The target is thioredoxin from Sinobacterium caligoides: MQESLPAYQKDLAVILEHIDRRDSFVLNIVADWCTDCTERQAPLMAGFVERLNDESILTVQLLAQHEKNEYLSPEHCSFVAKLGGHGFPRTVAFINGIADSESYVEVVEEHTMKKLADKFIQKLRAN

The starting binder, a nanobody numbered sequentially along its chain, was: DVQLQASGGGSVQAGGSLRLSCVASQNLSEDSVLGWYRQVPGSQRERVALIYVELKLYAGSVEGRFTISRDNAKNSIYLQMNNLKPEDSAVYYCRAVDNKLYWGQGTQVTVSS

All structures here were computed, and every effect on binding is a prediction from how a model judged the interface, not a measurement.

The first step made two changes in the binder's CDR2, Val53Gln and Leu57Asp, and predicted affinity fell sharply. Val53 had rested against the target's Glu75, and Leu57 against its Ala13 and Glu17. The variant had no reliable pose, but an aspartate beside Glu17 may have been repelled. The starting design remained the running best.

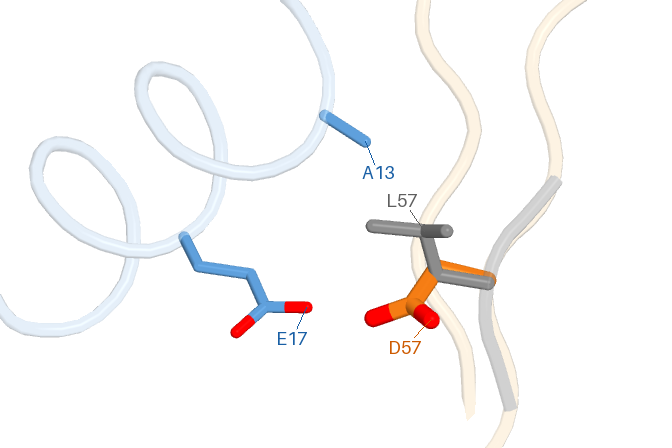
Leu57Asp overlaid on the earlier pose near Ala13 and Glu17, with the old side chain gray, the new one orange and target residues blue. The close-ups each come from a single predicted structure, whose polar contacts are dashed; some don't hold up in repeat predictions, and the text doesn't count them.

Step two paired Asp31Asn in CDR1 with Lys56Ala in CDR2. Predicted affinity rose, making this the running best. Asp31 had formed a salt bridge with the target's Lys82; asparagine gave that up but lay against both Lys82 and Ser78. Position 56 made no stable contact either way, and the binder's Leu55 lost touch with target Ala13. The salt bridge seemed dispensable, though neither change could be credited alone.

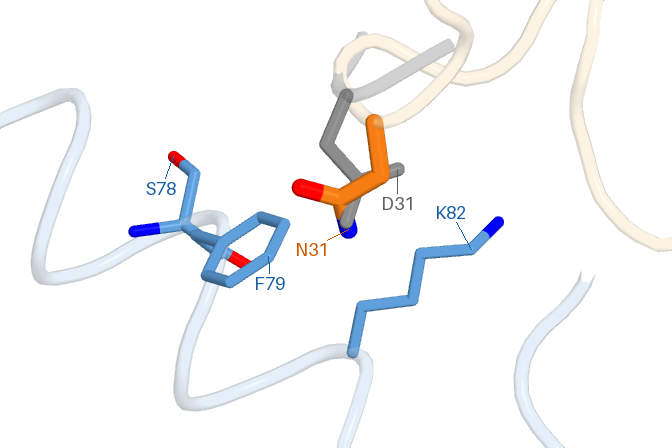
Asp31Asn with the target's Ser78, Phe79 and Lys82.

Next came Asn31Thr, Glu54Asp and Leu55Val, with a steep fall in predicted affinity. The binder's Glu54 had hydrogen-bonded through its backbone to the target's Glu75, which Leu55 also touched. Shorter side chains may have disturbed that fit, but without a dependable pose the cause stayed open.

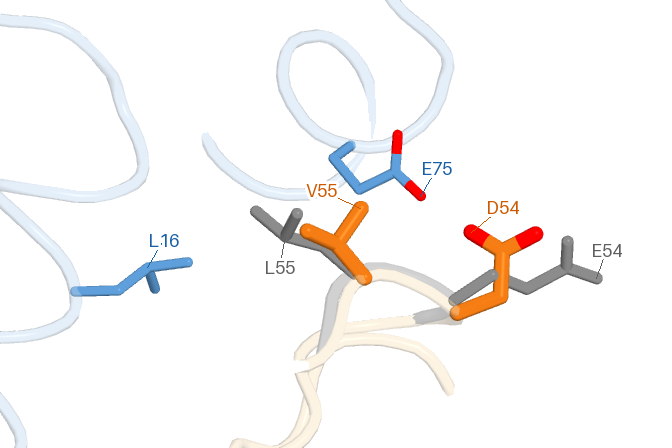
Leu55Val and Glu54Asp overlaid on the earlier pose near target Leu16 and Glu75.

Step four tried Tyr52Arg alone, and predicted affinity fell a long way. This CDR2 tyrosine had nestled against the target's Leu16, Glu75 and Phe79 and hydrogen-bonded to the Phe79 backbone. Arginine yielded no credible complex, suggesting that a flexible, charged chain could not replace the ring on this partly hydrophobic patch.

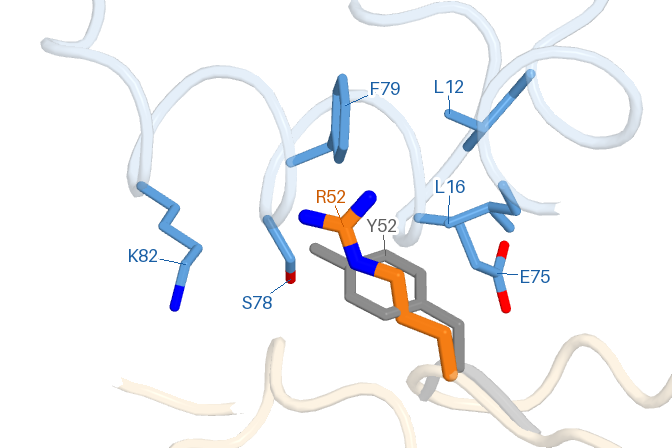
Tyr52Arg overlaid on the earlier pose among target Leu16, Glu75, Ser78 and Phe79.

Step five combined Tyr52Asn, Leu55Thr and, in CDR3, Lys100Thr. Predicted affinity fell heavily, and the binder could not be placed with confidence. Lys100 had only grazed the target's Ile98, so the likelier cost was replacing two larger CDR2 contact residues with small polar ones.

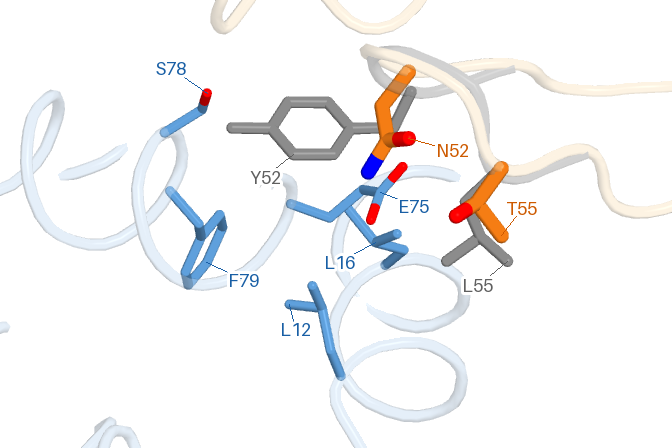
Tyr52Asn and Leu55Thr overlaid on the earlier pose near target Leu16, Glu75 and Phe79.

With Asn31Asp, Val53Leu and Val97Leu in step six, predicted affinity rose, and all three were carried forward. Asp31 regained its salt bridge to the target's Lys82. Leu53 reached Ser78 as well as Glu75. In CDR3, Val97 had merely brushed the target's Ile19, Gly97 and Ile98, whereas leucine settled against both isoleucines. The longer hydrophobic side chains plausibly filled space that valine had left open.

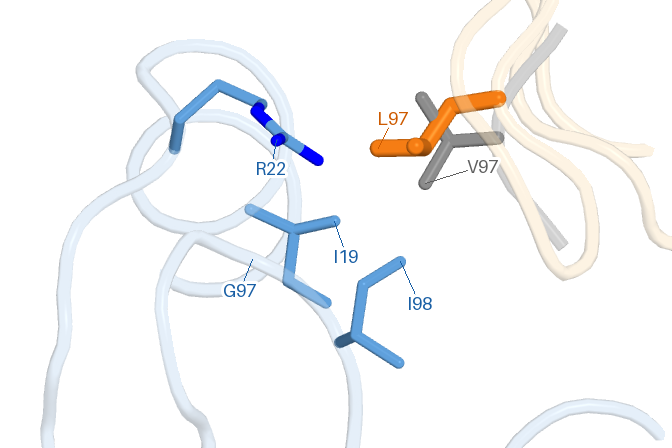
Val97Leu with the target's Ile19, Arg22, Gly97 and Ile98.

Step seven introduced Tyr52Thr and Arg95Ser, and the fall in predicted affinity was large. Arg95, in CDR3, had held the target's Asp20 through a salt bridge, a hydrogen bond to its backbone and close packing. Serine lacks that charge and reach, and threonine lacks the ring; either loss could explain why no firm pose emerged.

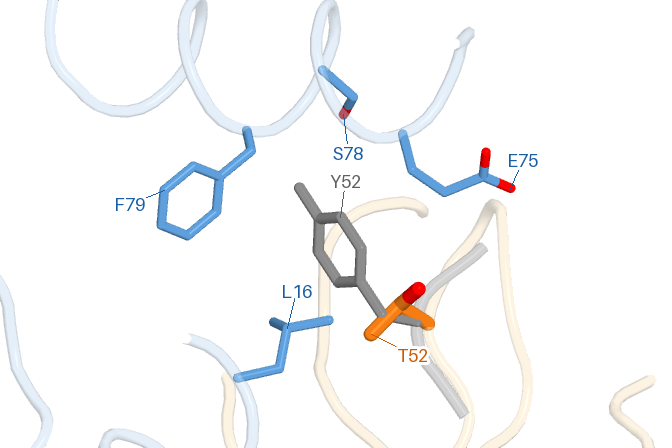
Tyr52Thr overlaid on the earlier pose near target Leu16, Glu75 and Phe79.

Step eight put bulkier residues at those positions, Tyr52Trp and Arg95Met. Predicted affinity again fell steeply, leaving the pose uncertain. Methionine cannot pair with the charge on the target's Asp20, and tryptophan may have been too wide for the tyrosine's site.

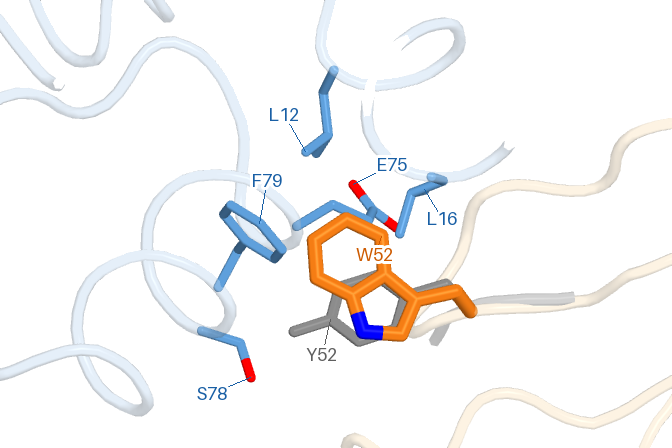
Tyr52Trp overlaid on the earlier pose near target Leu16, Glu75 and Phe79.

In step nine, Arg95Asn and Asp98Tyr brought a severe fall in predicted affinity. The binder's Asp98 had been only lightly in contact with target Lys82 and Ile98. No trustworthy pose came back, but the lost charge pairing with Asp20 was a natural suspect.

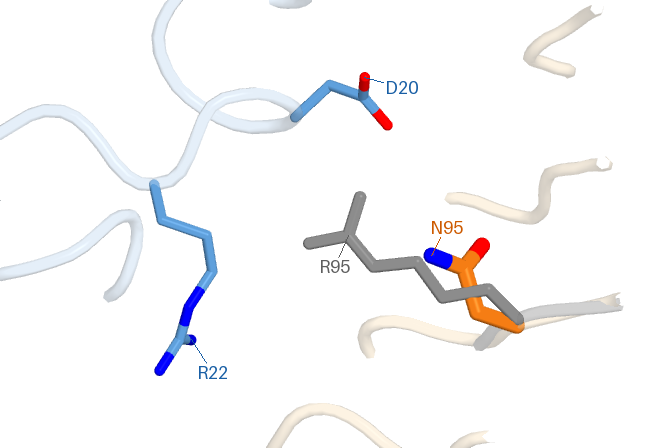
Arg95Asn overlaid on the earlier pose near target Asp20 and Arg22.

Step ten tested Tyr52Phe with Leu97Met. Predicted affinity fell, so the running best stood. Phenylalanine kept the ring's contacts and added target Ser78 but, lacking a hydroxyl, lost the hydrogen bond to Phe79. Methionine touched Ile19 but not Ile98, and the binder's Asp31 lost its salt bridge. The ring seemed enough to preserve a pose, with the hydroxyl perhaps adding grip.

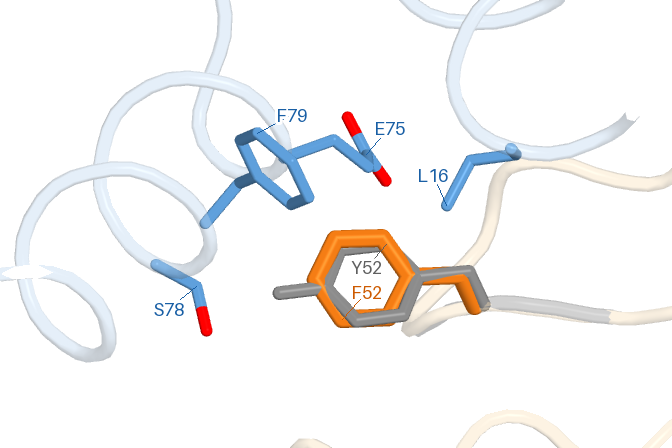
Tyr52Phe with the target's Leu16, Glu75, Ser78 and Phe79.

Leu55His, the only change in step eleven, made predicted affinity fall sharply. In the running best, this leucine sat against the target's Leu12, Leu16 and Glu75. Histidine gave no convincing pose, probably because a flat, polar ring was a poor partner for two leucines.

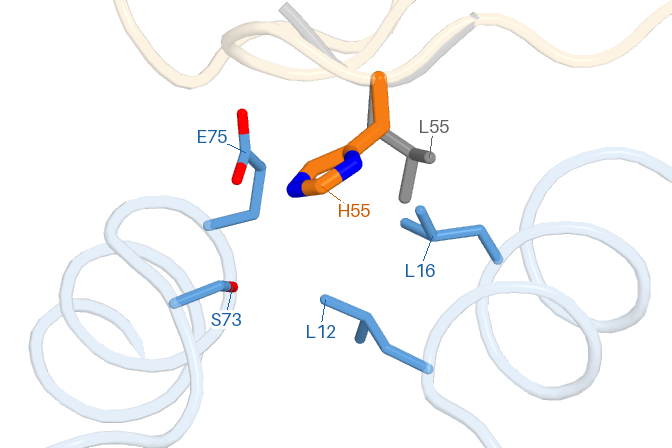
Leu55His overlaid on the earlier pose near target Leu12, Leu16 and Glu75.

Step twelve brought in Tyr52Lys, Leu53Lys and Asp98Ile. Predicted affinity fell far, and the complex was left undefined. Lysines might seem to suit the target's Glu75, but the residues they replaced had packed against it, and added charge apparently could not make up for that fit.

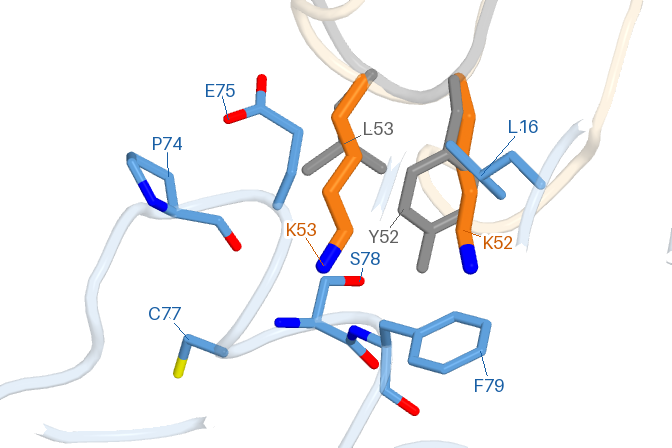
Tyr52Lys and Leu53Lys overlaid on the earlier pose near target Leu16, Glu75, Ser78 and Phe79.

For Leu53Pro and Glu54Gly, in step thirteen, predicted affinity fell drastically. Proline constrains a backbone and glycine loosens it, so they may have reshaped CDR2 where it hydrogen-bonded to the target's Glu75. There was no reliable pose to check this against.

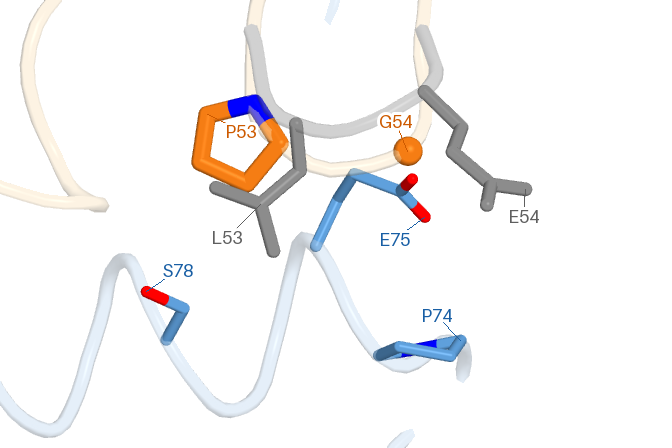
Leu53Pro and Glu54Gly overlaid on the earlier pose near target Pro74, Glu75 and Ser78.

Step fourteen joined Leu53Tyr to Arg95Lys, and predicted affinity fell. Tyrosine kept the leucine's contacts and added a hydrogen bond to the target's Ser78. Lysine kept both polar links to Asp20 but no longer packed against it, while the binder's Tyr37 now did. Asp31 lost its salt bridge. These mixed shifts did not clearly explain the fall, though positive charge at 95 seemed to preserve the pose.

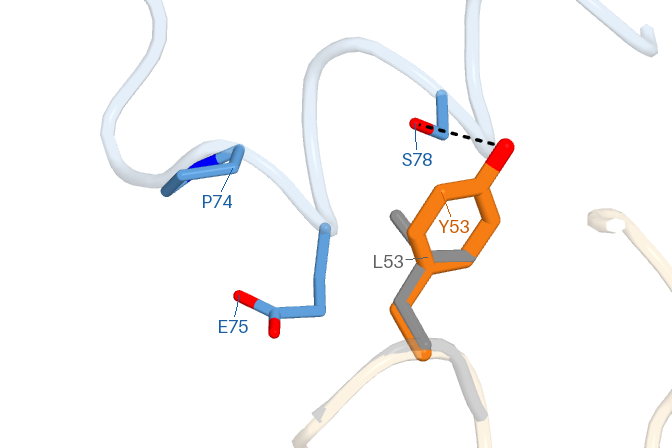
Leu53Tyr with the target's Pro74, Glu75 and Ser78.

Leu50Tyr and Leu97Glu followed in step fifteen, with a large fall in predicted affinity and no settled pose. Leu50, in CDR2, had lain against the target's Asp20, where tyrosine might crowd it. Glutamate would have put a charge beside target Ile19 and Ile98.

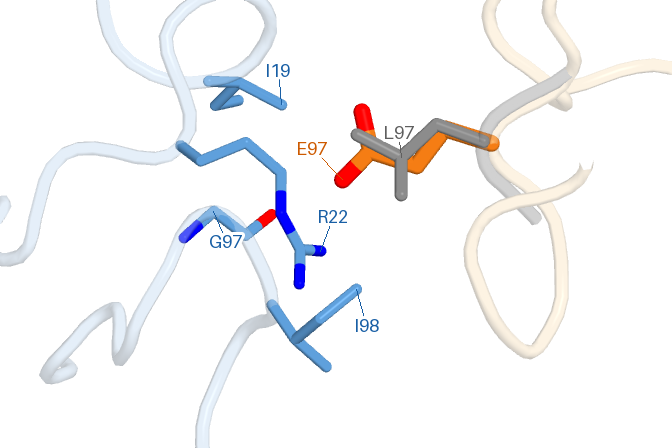
Leu97Glu overlaid on the earlier pose near target Ile19, Arg22 and Ile98.

Step sixteen made Tyr52Ala, Leu55Thr and Leu57Val. Predicted affinity fell steeply, and the pose was doubtful. All three shrank side chains that had covered the target helix from Leu12 to Glu17, presumably leaving too little contact there.

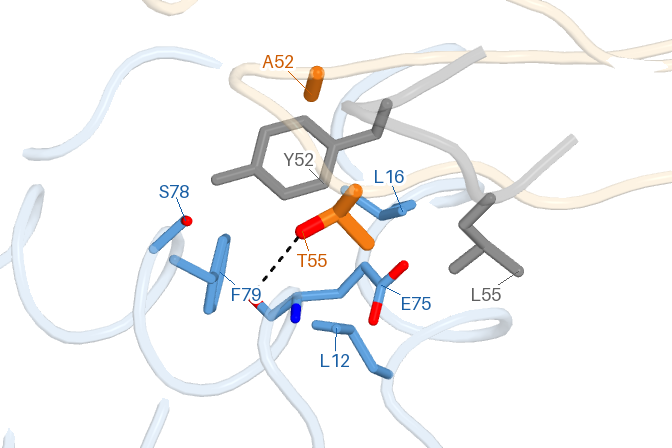
Tyr52Ala and Leu55Thr with the target's Leu12, Leu16, Glu75 and Phe79.

Step seventeen tried Asp31Asn on its own. Predicted affinity rose, and this became the running best. Asparagine stayed against the target's Lys82 and traded the salt bridge for a hydrogen bond to Ser78, while the binder's Asp98 now paired with Lys82. An exposed salt bridge can be worth little, and another residue could supply this one. In hindsight, the gain in step six probably came from one or both leucines.

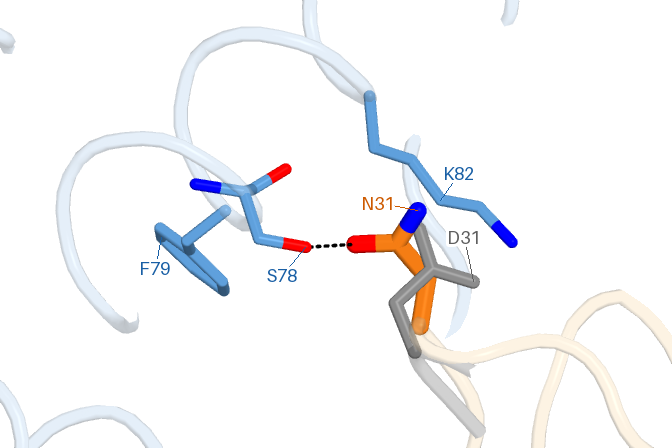
Asp31Asn with the target's Ser78, Phe79 and Lys82.

Step eighteen combined Leu53Tyr, Asp98Gln and Asn99Met, and predicted affinity fell sharply. The binder's Asn99 had scarcely met the target, but Asp98 now carried the salt bridge to Lys82. Since Tyr53 had allowed a pose earlier, the CDR3 changes may explain why no dependable one appeared here.

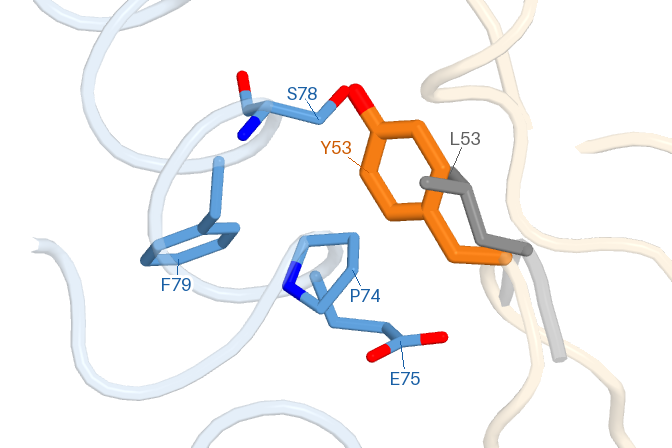
Leu53Tyr overlaid on the earlier pose near target Glu75, Ser78 and Phe79.

The best design overall was that of step seventeen, carrying Asp31Asn, Val53Leu, Lys56Ala and Val97Leu. Its interface was modelled confidently, and its predicted affinity was far above the start's: DVQLQASGGGSVQAGGSLRLSCVASQNLSENSVLGWYRQVPGSQRERVALIYLELALYAGSVEGRFTISRDNAKNSIYLQMNNLKPEDSAVYYCRALDNKLYWGQGTQVTVSS

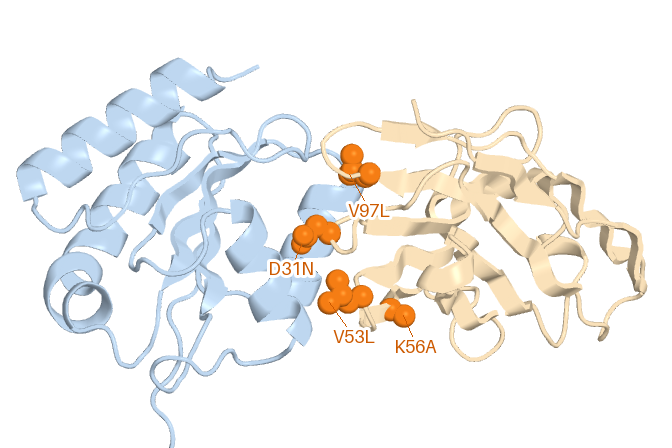
The final complex, with the target pale blue, the binder pale orange and side chains that differ from the start as orange spheres.

The predictions favored a binder that covered the target's hydrophobic residues and met its charges at specific points. In CDR2, they favored Tyr52 against target Leu16 and Phe79, hydrogen-bonding to Ser78 and the Phe79 backbone. Around it, leucines suited position 53 at Glu75 and Ser78, position 55 at Leu12 and Leu16, and position 57 at Ala13 and Glu17.

The target's Asp20 was held by the binder's Arg95, with Leu50 and the untested framework residues Tyr37 and Arg47. The binder's Leu97 ended up against target Ile19 and Arg22, with Leu101 also against Arg22. Near Ser78 and Lys82, the predictions preferred neutral Asn31, with Asp98 supplying the negative charge.

They disfavored designs that lost the tyrosine at 52 or the positive charge at 95, put smaller or polar residues in place of the contacting leucines, or brought proline and glycine into CDR2 at 53 and 54. Most of those changes came in groups, so the firmest individual warnings were against Tyr52Arg and Leu55His.